User: The target is a helix-turn-helix type 11 domain-containing protein from Bacteroidota: MQRDIIDRLSRLDHLIRIKGTGTPAQLAERLNLSERSIYDYISFMKGLGCPIKFDSYRESYFYEEDGFFVIAFFSKSKLKPLFENYSRGLND

The starting nanobody is: EVQLVESGGGLVKPGGSLRLSCAASGFTFSKYNMAWFRQAPGKEREFVSAIRRDGGTKYADSVKGRFTISRDNAKNSLYLQMNSLRAEDTAVYYCAAGGPGTALPESHGAYDYWGQGTLVTVSS

Folding the sequences together gives this model.
């Protein structure tokens, strides 16, 4: 059950990023979910900070801002250089 | 850029009527499902009514029989006719737009575009 949710979120992230979701009904069919579930997943991702909107011209959800949706563990040692560079870039 | 601009709010006595309008621009209005939500001071934003692009409607139980949602795709406009107003209807009313699913979700998180709101005050 937990693996299915993570797989669905990864698939949604990919489709949103490439602007290939289709309408809510088409997306539901593709993922073998109800439309209600699609709205629930989209709402969940928005609650995590994903800037998701629907574009009727492309007939797709899309991310309004550049970014990454990642579910992973990262060690502090691998992230520390990146975090320090970002912090220095924000400090005047 | 998508814009939703509500109008028609105001002060009205209990039992009175108001008609809210929402002018939409920056997207193909006829391809979106539309909704009204409201937020009273100190409360969470709550679902009022929604209308599919094909005209199917849904209402919160608290407003059924008193409120009527409608849309005019030629004018890119959404409407809410509010009759038999009560003090509990006092709130800021928001216009919202979401993707063209056949379901009309009542969760505000299912809608992508929002107006700034129009205040409705029902008071003696």
């Amino acid at each position: 059950m937990q693996r299915d949710i993570i797989d669905r979120l990864s698939r949604l992230d990919h489709l949103i990023r490439i602007k290939g979701t289709g309408t809510p009904a088409q997306l539901a069919e593709r993922l073998n979910l109800s439309e209600r579930s699609i709205y629930d997943y989209i709402s969940f991702m928005k609650g995590l900070g994903c800037p998701i909107k629907f574009d009727s011209y492309r007939e797709s959800y899309f991310y309004e801002e550049d970014g990454f949706f990642v579910i992973a563990f990262f060690s502090k040692s691998k992230l520390k250089p990146l975090f320090e560079n970002y912090s220095r870039g924000l400090n005047d | 850029e998508v814009q939703l601009v509500e109008s028609g709010g105001g002060l009205v006595k209990p039992g009175g009527s108001l008609r809210l309008s929402c002018a939409a621009s920056g997207f193909t209005f006829s391809k979106y499902n539309m909704a009204w939500f409201r937020q009273a001071p100190g409360k969470e934003r709550e679902f009022v009514s929604a209308i599919r692009r094909d005209g199917g409607t849904k209402y919160a139980d608290s407003v059924k029989g008193r409120f009527t949602i409608s849309r005019d795709n030629a004018k890119n406009s959404l409407y809410l006719q509010m009759n038999s107003l009560r003090a509990e209807d006092t709130a800021v009313y928001y216009c919202a737009a979401g993707g063209p699913g056949t379901a009309l979700p009542e969760s505000h998180g299912a809608y992508d575009y929002w107006g700034q709101g129009t205040l409705v005050t029902v008071s003696s």

Where do they meet?

Reply: The binder's CDR3 loop spans the target's helical residues E35, Y39, S43 and K46 and strand residues K53 and F54, while CDR1 meets target F54 and S56. Numbering is sequential along each chain, without an antibody scheme. Every structure and binding effect here is computed rather than measured.

User: Before I order Y113->Q, does it hurt binding?

Reply: Yes, predicted binding suffers badly. Y113 in CDR3 rests against target K53 and hydrogen-bonds to the F54 backbone. The mutant has no reliable pose, perhaps because glutamine cannot replace the ring's broad surface.

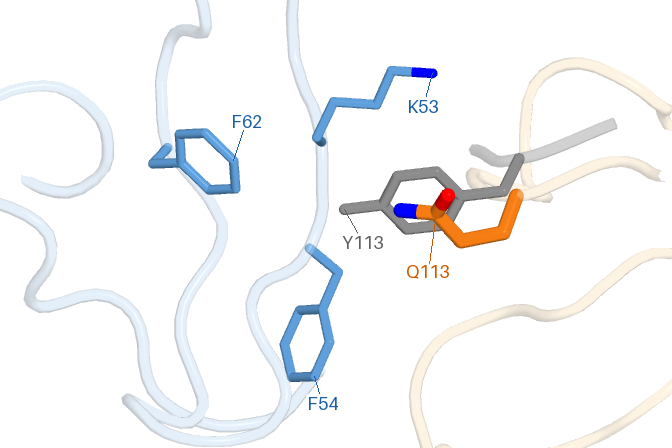
Y113->Q, with the old side chain gray, the new one orange, and target K53, F54 and F62 blue. Here and below, any dashes link polar atoms that lie close in one sampled model; the text counts only contacts that most of the models share.

User: If the binder carried G109->L, would binding get stronger?

Reply: No, it is predicted to weaken. The backbone of G109 in CDR3 hydrogen-bonds to target S43 and K46. With leucine, the binder cannot be placed confidently, possibly because this close approach leaves little room.

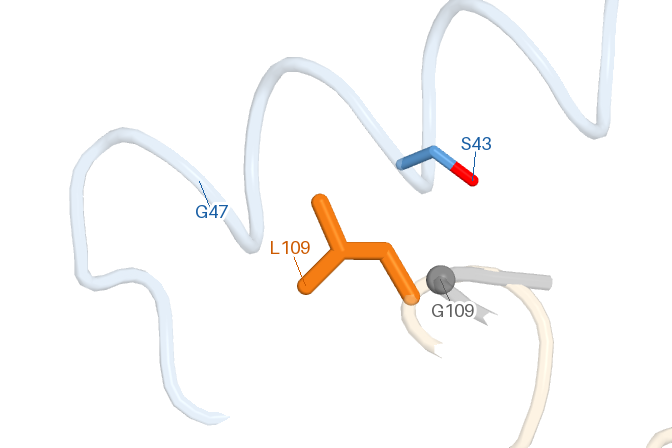
G109->L beside target S43 and G47.

User: Evaluate the effect of Y111->W on affinity.

Reply: Predicted affinity increases, and this mutant becomes the running best. Either residue at this CDR3 position hydrogen-bonds to target K46 through its backbone, so the contacts do not explain the gain.

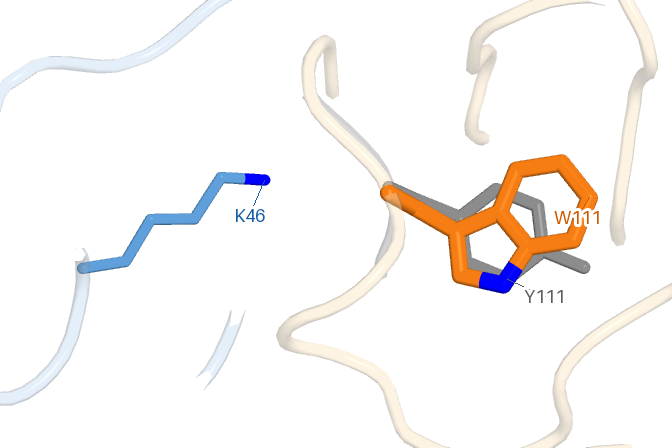
Y111->W beside target K46.

User: With W111 in place, does G109->L hurt binding?

Reply: Yes, modelled binding suffers. Leucine keeps glycine's backbone bond to target K46 and leans on S43, while binder A103 gains contact with target Y39. Losing glycine's flexibility may cost more than these contacts return.

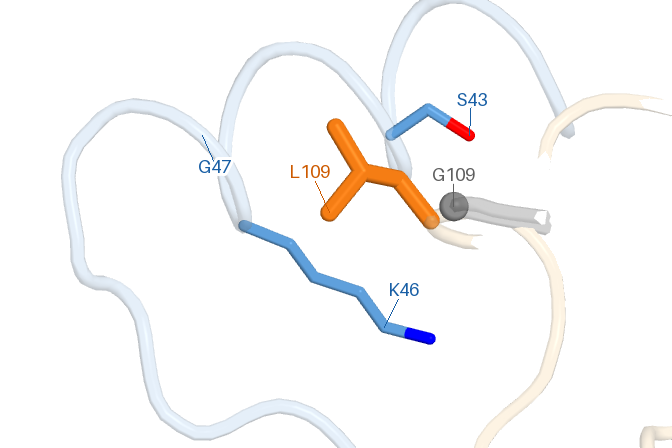
G109->L with target S43, K46 and G47.

User: Would G109->Q strengthen binding?

Reply: No, it is expected to weaken sharply. The contacts change as they do with leucine. Since polar and nonpolar replacements both lose, the difficulty may be having a side chain here.

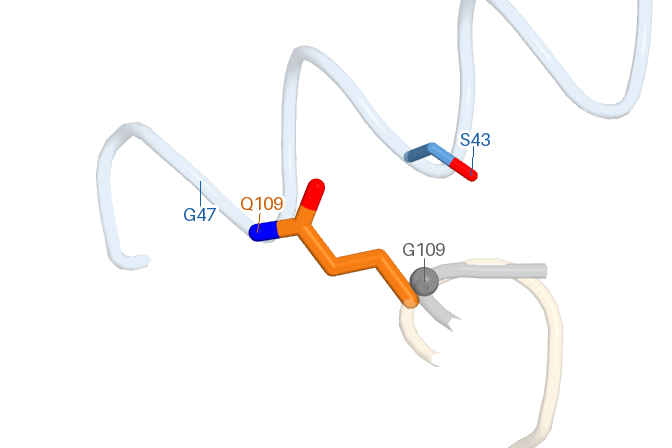
G109->Q near target S43 and G47.

User: Evaluate A103->E together with A110->L.

Reply: Computed affinity decreases. In CDR3, E103 keeps the backbone bond to target E35, packs against it and adds a backbone bond to Y39. L110 extends alanine's contact with target Y39 to I42 and S43, but binder W111 loses its bond to target K46. Neither mutation can be blamed separately.

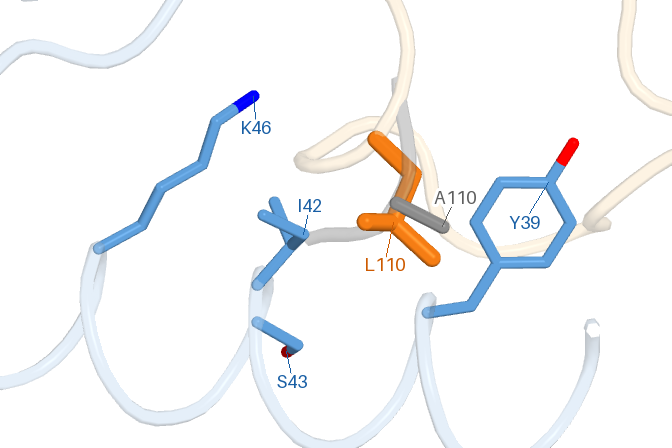
A110->L among target Y39, I42, S43 and K46.

User: Does pairing P100->A with Y113->R hurt binding?

Reply: Yes, predicted binding suffers greatly. P100 in CDR3 normally nestles against target T23, P24 and F54, and binder Y113 against target K53. With both rings replaced, no dependable pose emerges, and their separate costs are unknown.

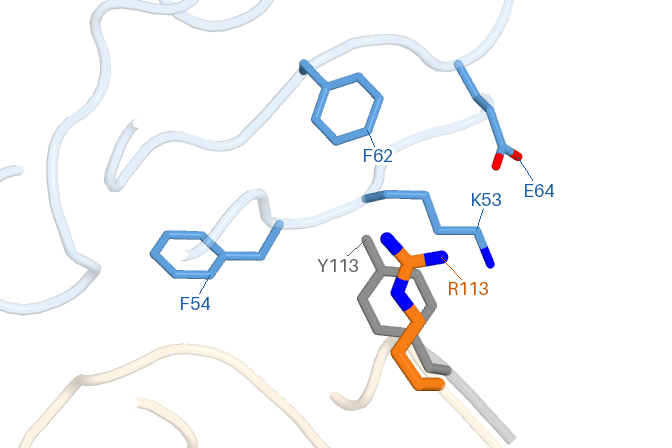
Y113->R with target K53, F54, F62 and E64.

User: If the binder carried D112->F, would it bind more tightly?

Reply: No, it is predicted to bind far more weakly. D112 in CDR3 forms a salt bridge with target K46 and hydrogen-bonds to K53 and F54. The mutant's pose is uncertain, plausibly because phenylalanine offers neither charge nor side-chain hydrogen bonds.

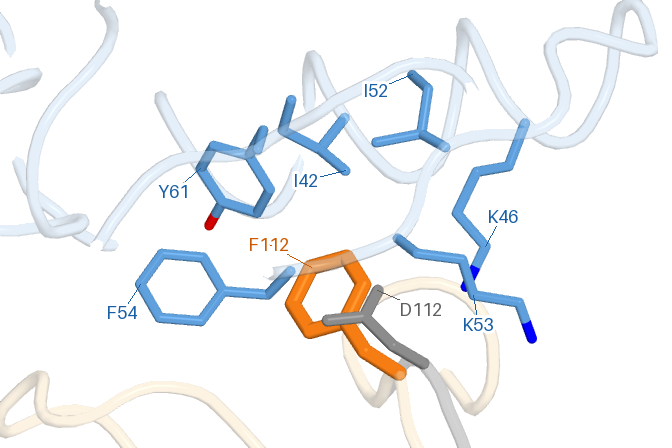
D112->F amid target residues including K46, K53 and F54.

User: How do P100->G and G109->P together affect affinity?

Reply: Modelled affinity falls steeply. G100 only grazes target P24 and F54, where proline sat snugly. P109 keeps the bond to target K46 and adds contact with S43, while binder D112 loses its bond to the target F54 backbone. Either mutation could alter the loop's shape.

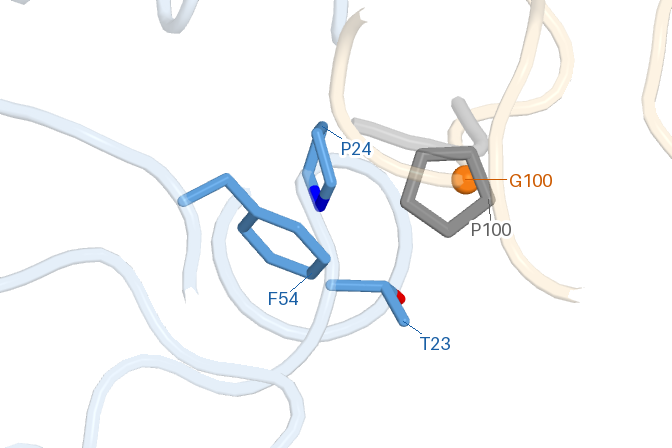
P100->G beside target T23, P24 and F54.

User: Before I order Y32->H, does it harm binding?

Reply: Yes, predicted binding weakens. Y32 in CDR1 packs against and hydrogen-bonds to target F54 and S56. Histidine holds only S56, and binder D112 also loses its bond to target F54. The smaller ring probably lacks the reach.

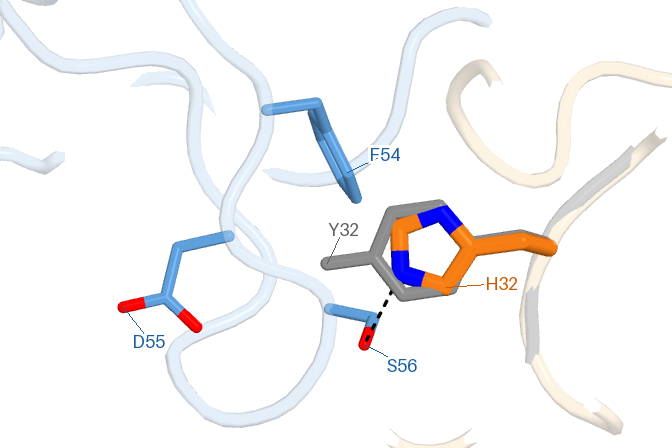
Y32->H with target F54, D55 and S56.

User: Would P100->V plus S107->T strengthen binding?

Reply: No, computed binding is much weaker, with no trustworthy pose. S107 in CDR3 merely brushes target S43, whereas binder P100 fits against target T23, P24 and F54. That makes losing proline the likelier cause, though the pair cannot establish it.

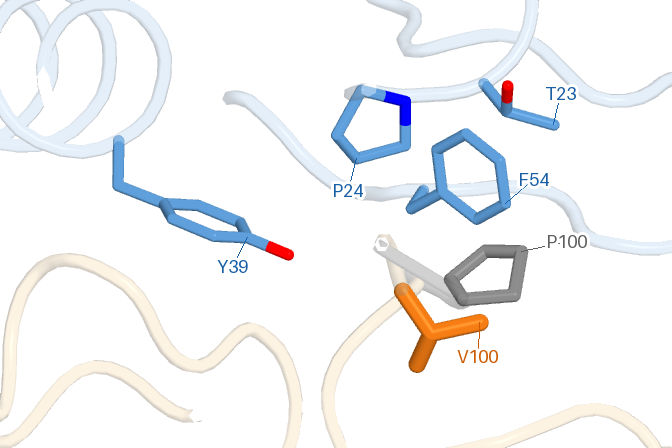
P100->V near target T23, P24, Y39 and F54.

User: Evaluate Y32->F combined with G99->P.

Reply: Predicted affinity decreases. Lacking the hydroxyl, F32 loses tyrosine's hydrogen bonds and its packing with target F54, though it still touches S56. P99 in CDR3 presses against target P24, F54 and Y61, where glycine makes little contact. The lost bonds may outweigh that packing, or proline may strain the loop.

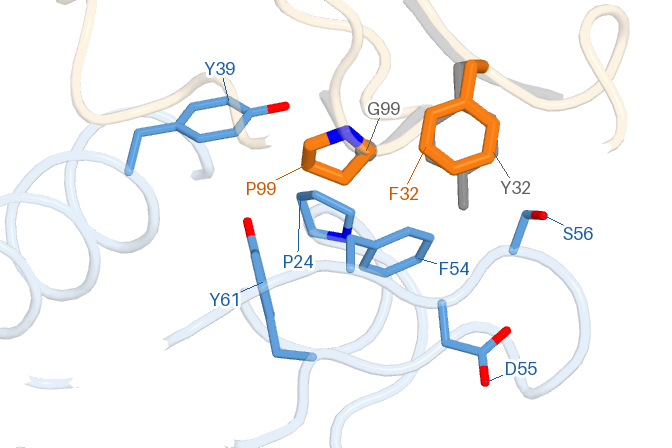
Y32->F and G99->P with target residues including P24, F54, S56 and Y61.

User: Does K31->L hurt binding?

Reply: No, it is predicted to be essentially neutral, and the running best keeps K31. Both residues touch target S56 from CDR1. Leucine adds a backbone bond to it while binder Y32 loses a bond to it, perhaps an even trade.

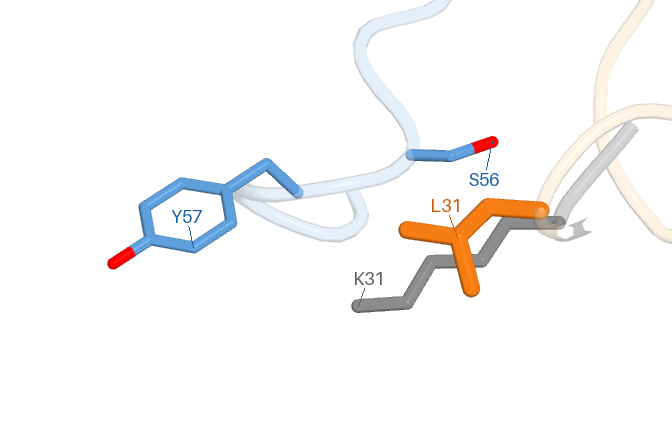
K31->L beside target S56 and Y57.

User: If the binder carried P105->F, would binding improve?

Reply: No, it is expected to weaken greatly. P105 in CDR3 lies against target Y39, and the mutant has no convincing pose. Phenylalanine may be too bulky, or the loop may depend on proline's rigidity.

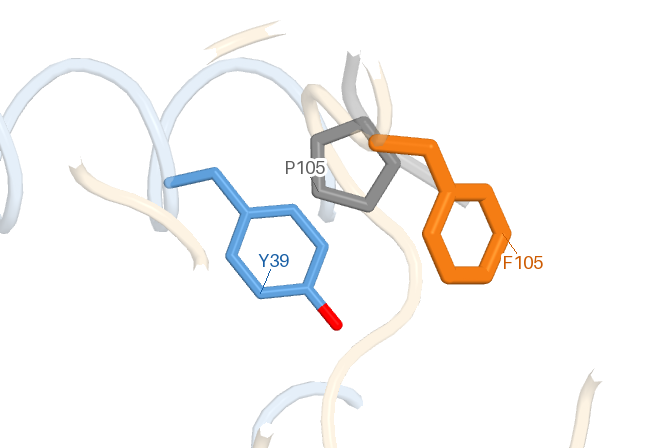
P105->F near target Y39, with the mutant laid onto the earlier design's pose.

User: Evaluate A103->E together with H108->Y.

Reply: Predicted affinity increases, making this the running best. E103 keeps the backbone bond to target E35, packs against it despite their like charges, and hydrogen-bonds to the target R36 backbone. Neither residue at CDR3 position 108 contacts the target consistently. The new bond may help, but E103 also appears in the losing pair with L110, so the credit is unresolved.

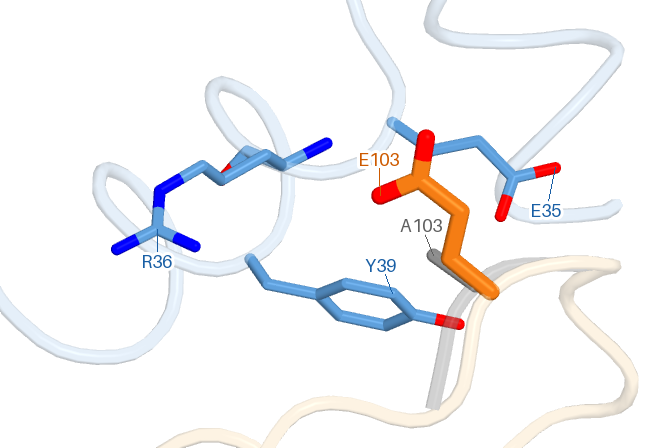
A103->E with target E35, R36 and Y39.

User: Before I order Y113->S, does it hurt binding?

Reply: Yes, modelled binding suffers severely. Serine scarcely reaches target K53 and lacks tyrosine's bond to the F54 backbone, and binder D112 loses its own bond there. As with glutamine, the large ring appears hard to replace.

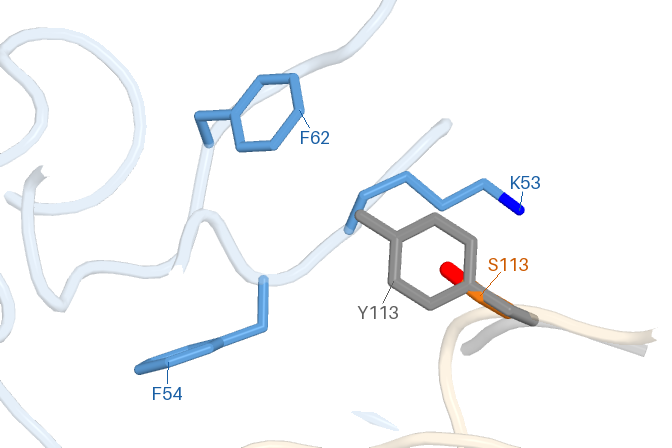
Y113->S beside target K53, F54 and F62.

User: Which design is best overall?

Reply: The one carrying Y111->W, A103->E and H108->Y: EVQLVESGGGLVKPGGSLRLSCAASGFTFSKYNMAWFRQAPGKEREFVSAIRRDGGTKYADSVKGRFTISRDNAKNSLYLQMNSLRAEDTAVYYCAAGGPGTELPESYGAWDYWGQGTLVTVSS

It is predicted to bind far better than the start, with moderate confidence in its interface.

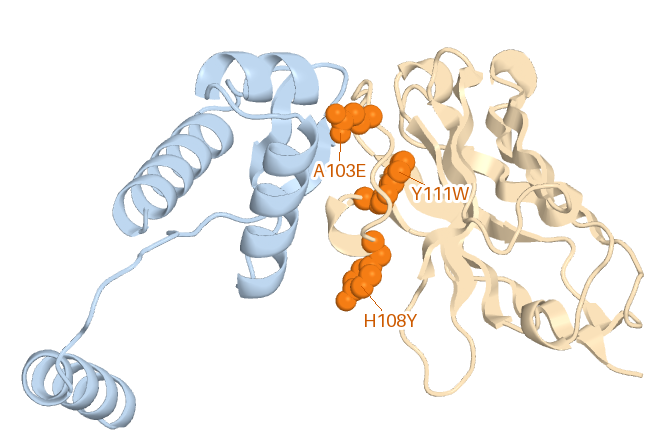
The final complex, with the target pale blue, the binder pale orange, and the side chains from Y111->W, A103->E and H108->Y as orange spheres.

User: What does this target want from a binder?

Reply: The predictions favor tyrosines at binder positions 32 and 113 and aspartate at 112. All three hydrogen-bond to the target F54 backbone, while the rings supply packing and the aspartate pairs with target K46.

They also favor a CDR3 with proline at 105 against target Y39, glycine at 109 and tryptophan at 111. Proline at 100 looks valuable, though that evidence comes only from paired mutations, and E103 and Y108 are supported only together. Position 31 accepts lysine or leucine.

They disfavor shrinking either interface tyrosine, putting phenylalanine at 105 or 112, and adding bulk at 109. Extra contact alone is a poor guide: several mutants touch more of the target around S43 yet are predicted to bind less well.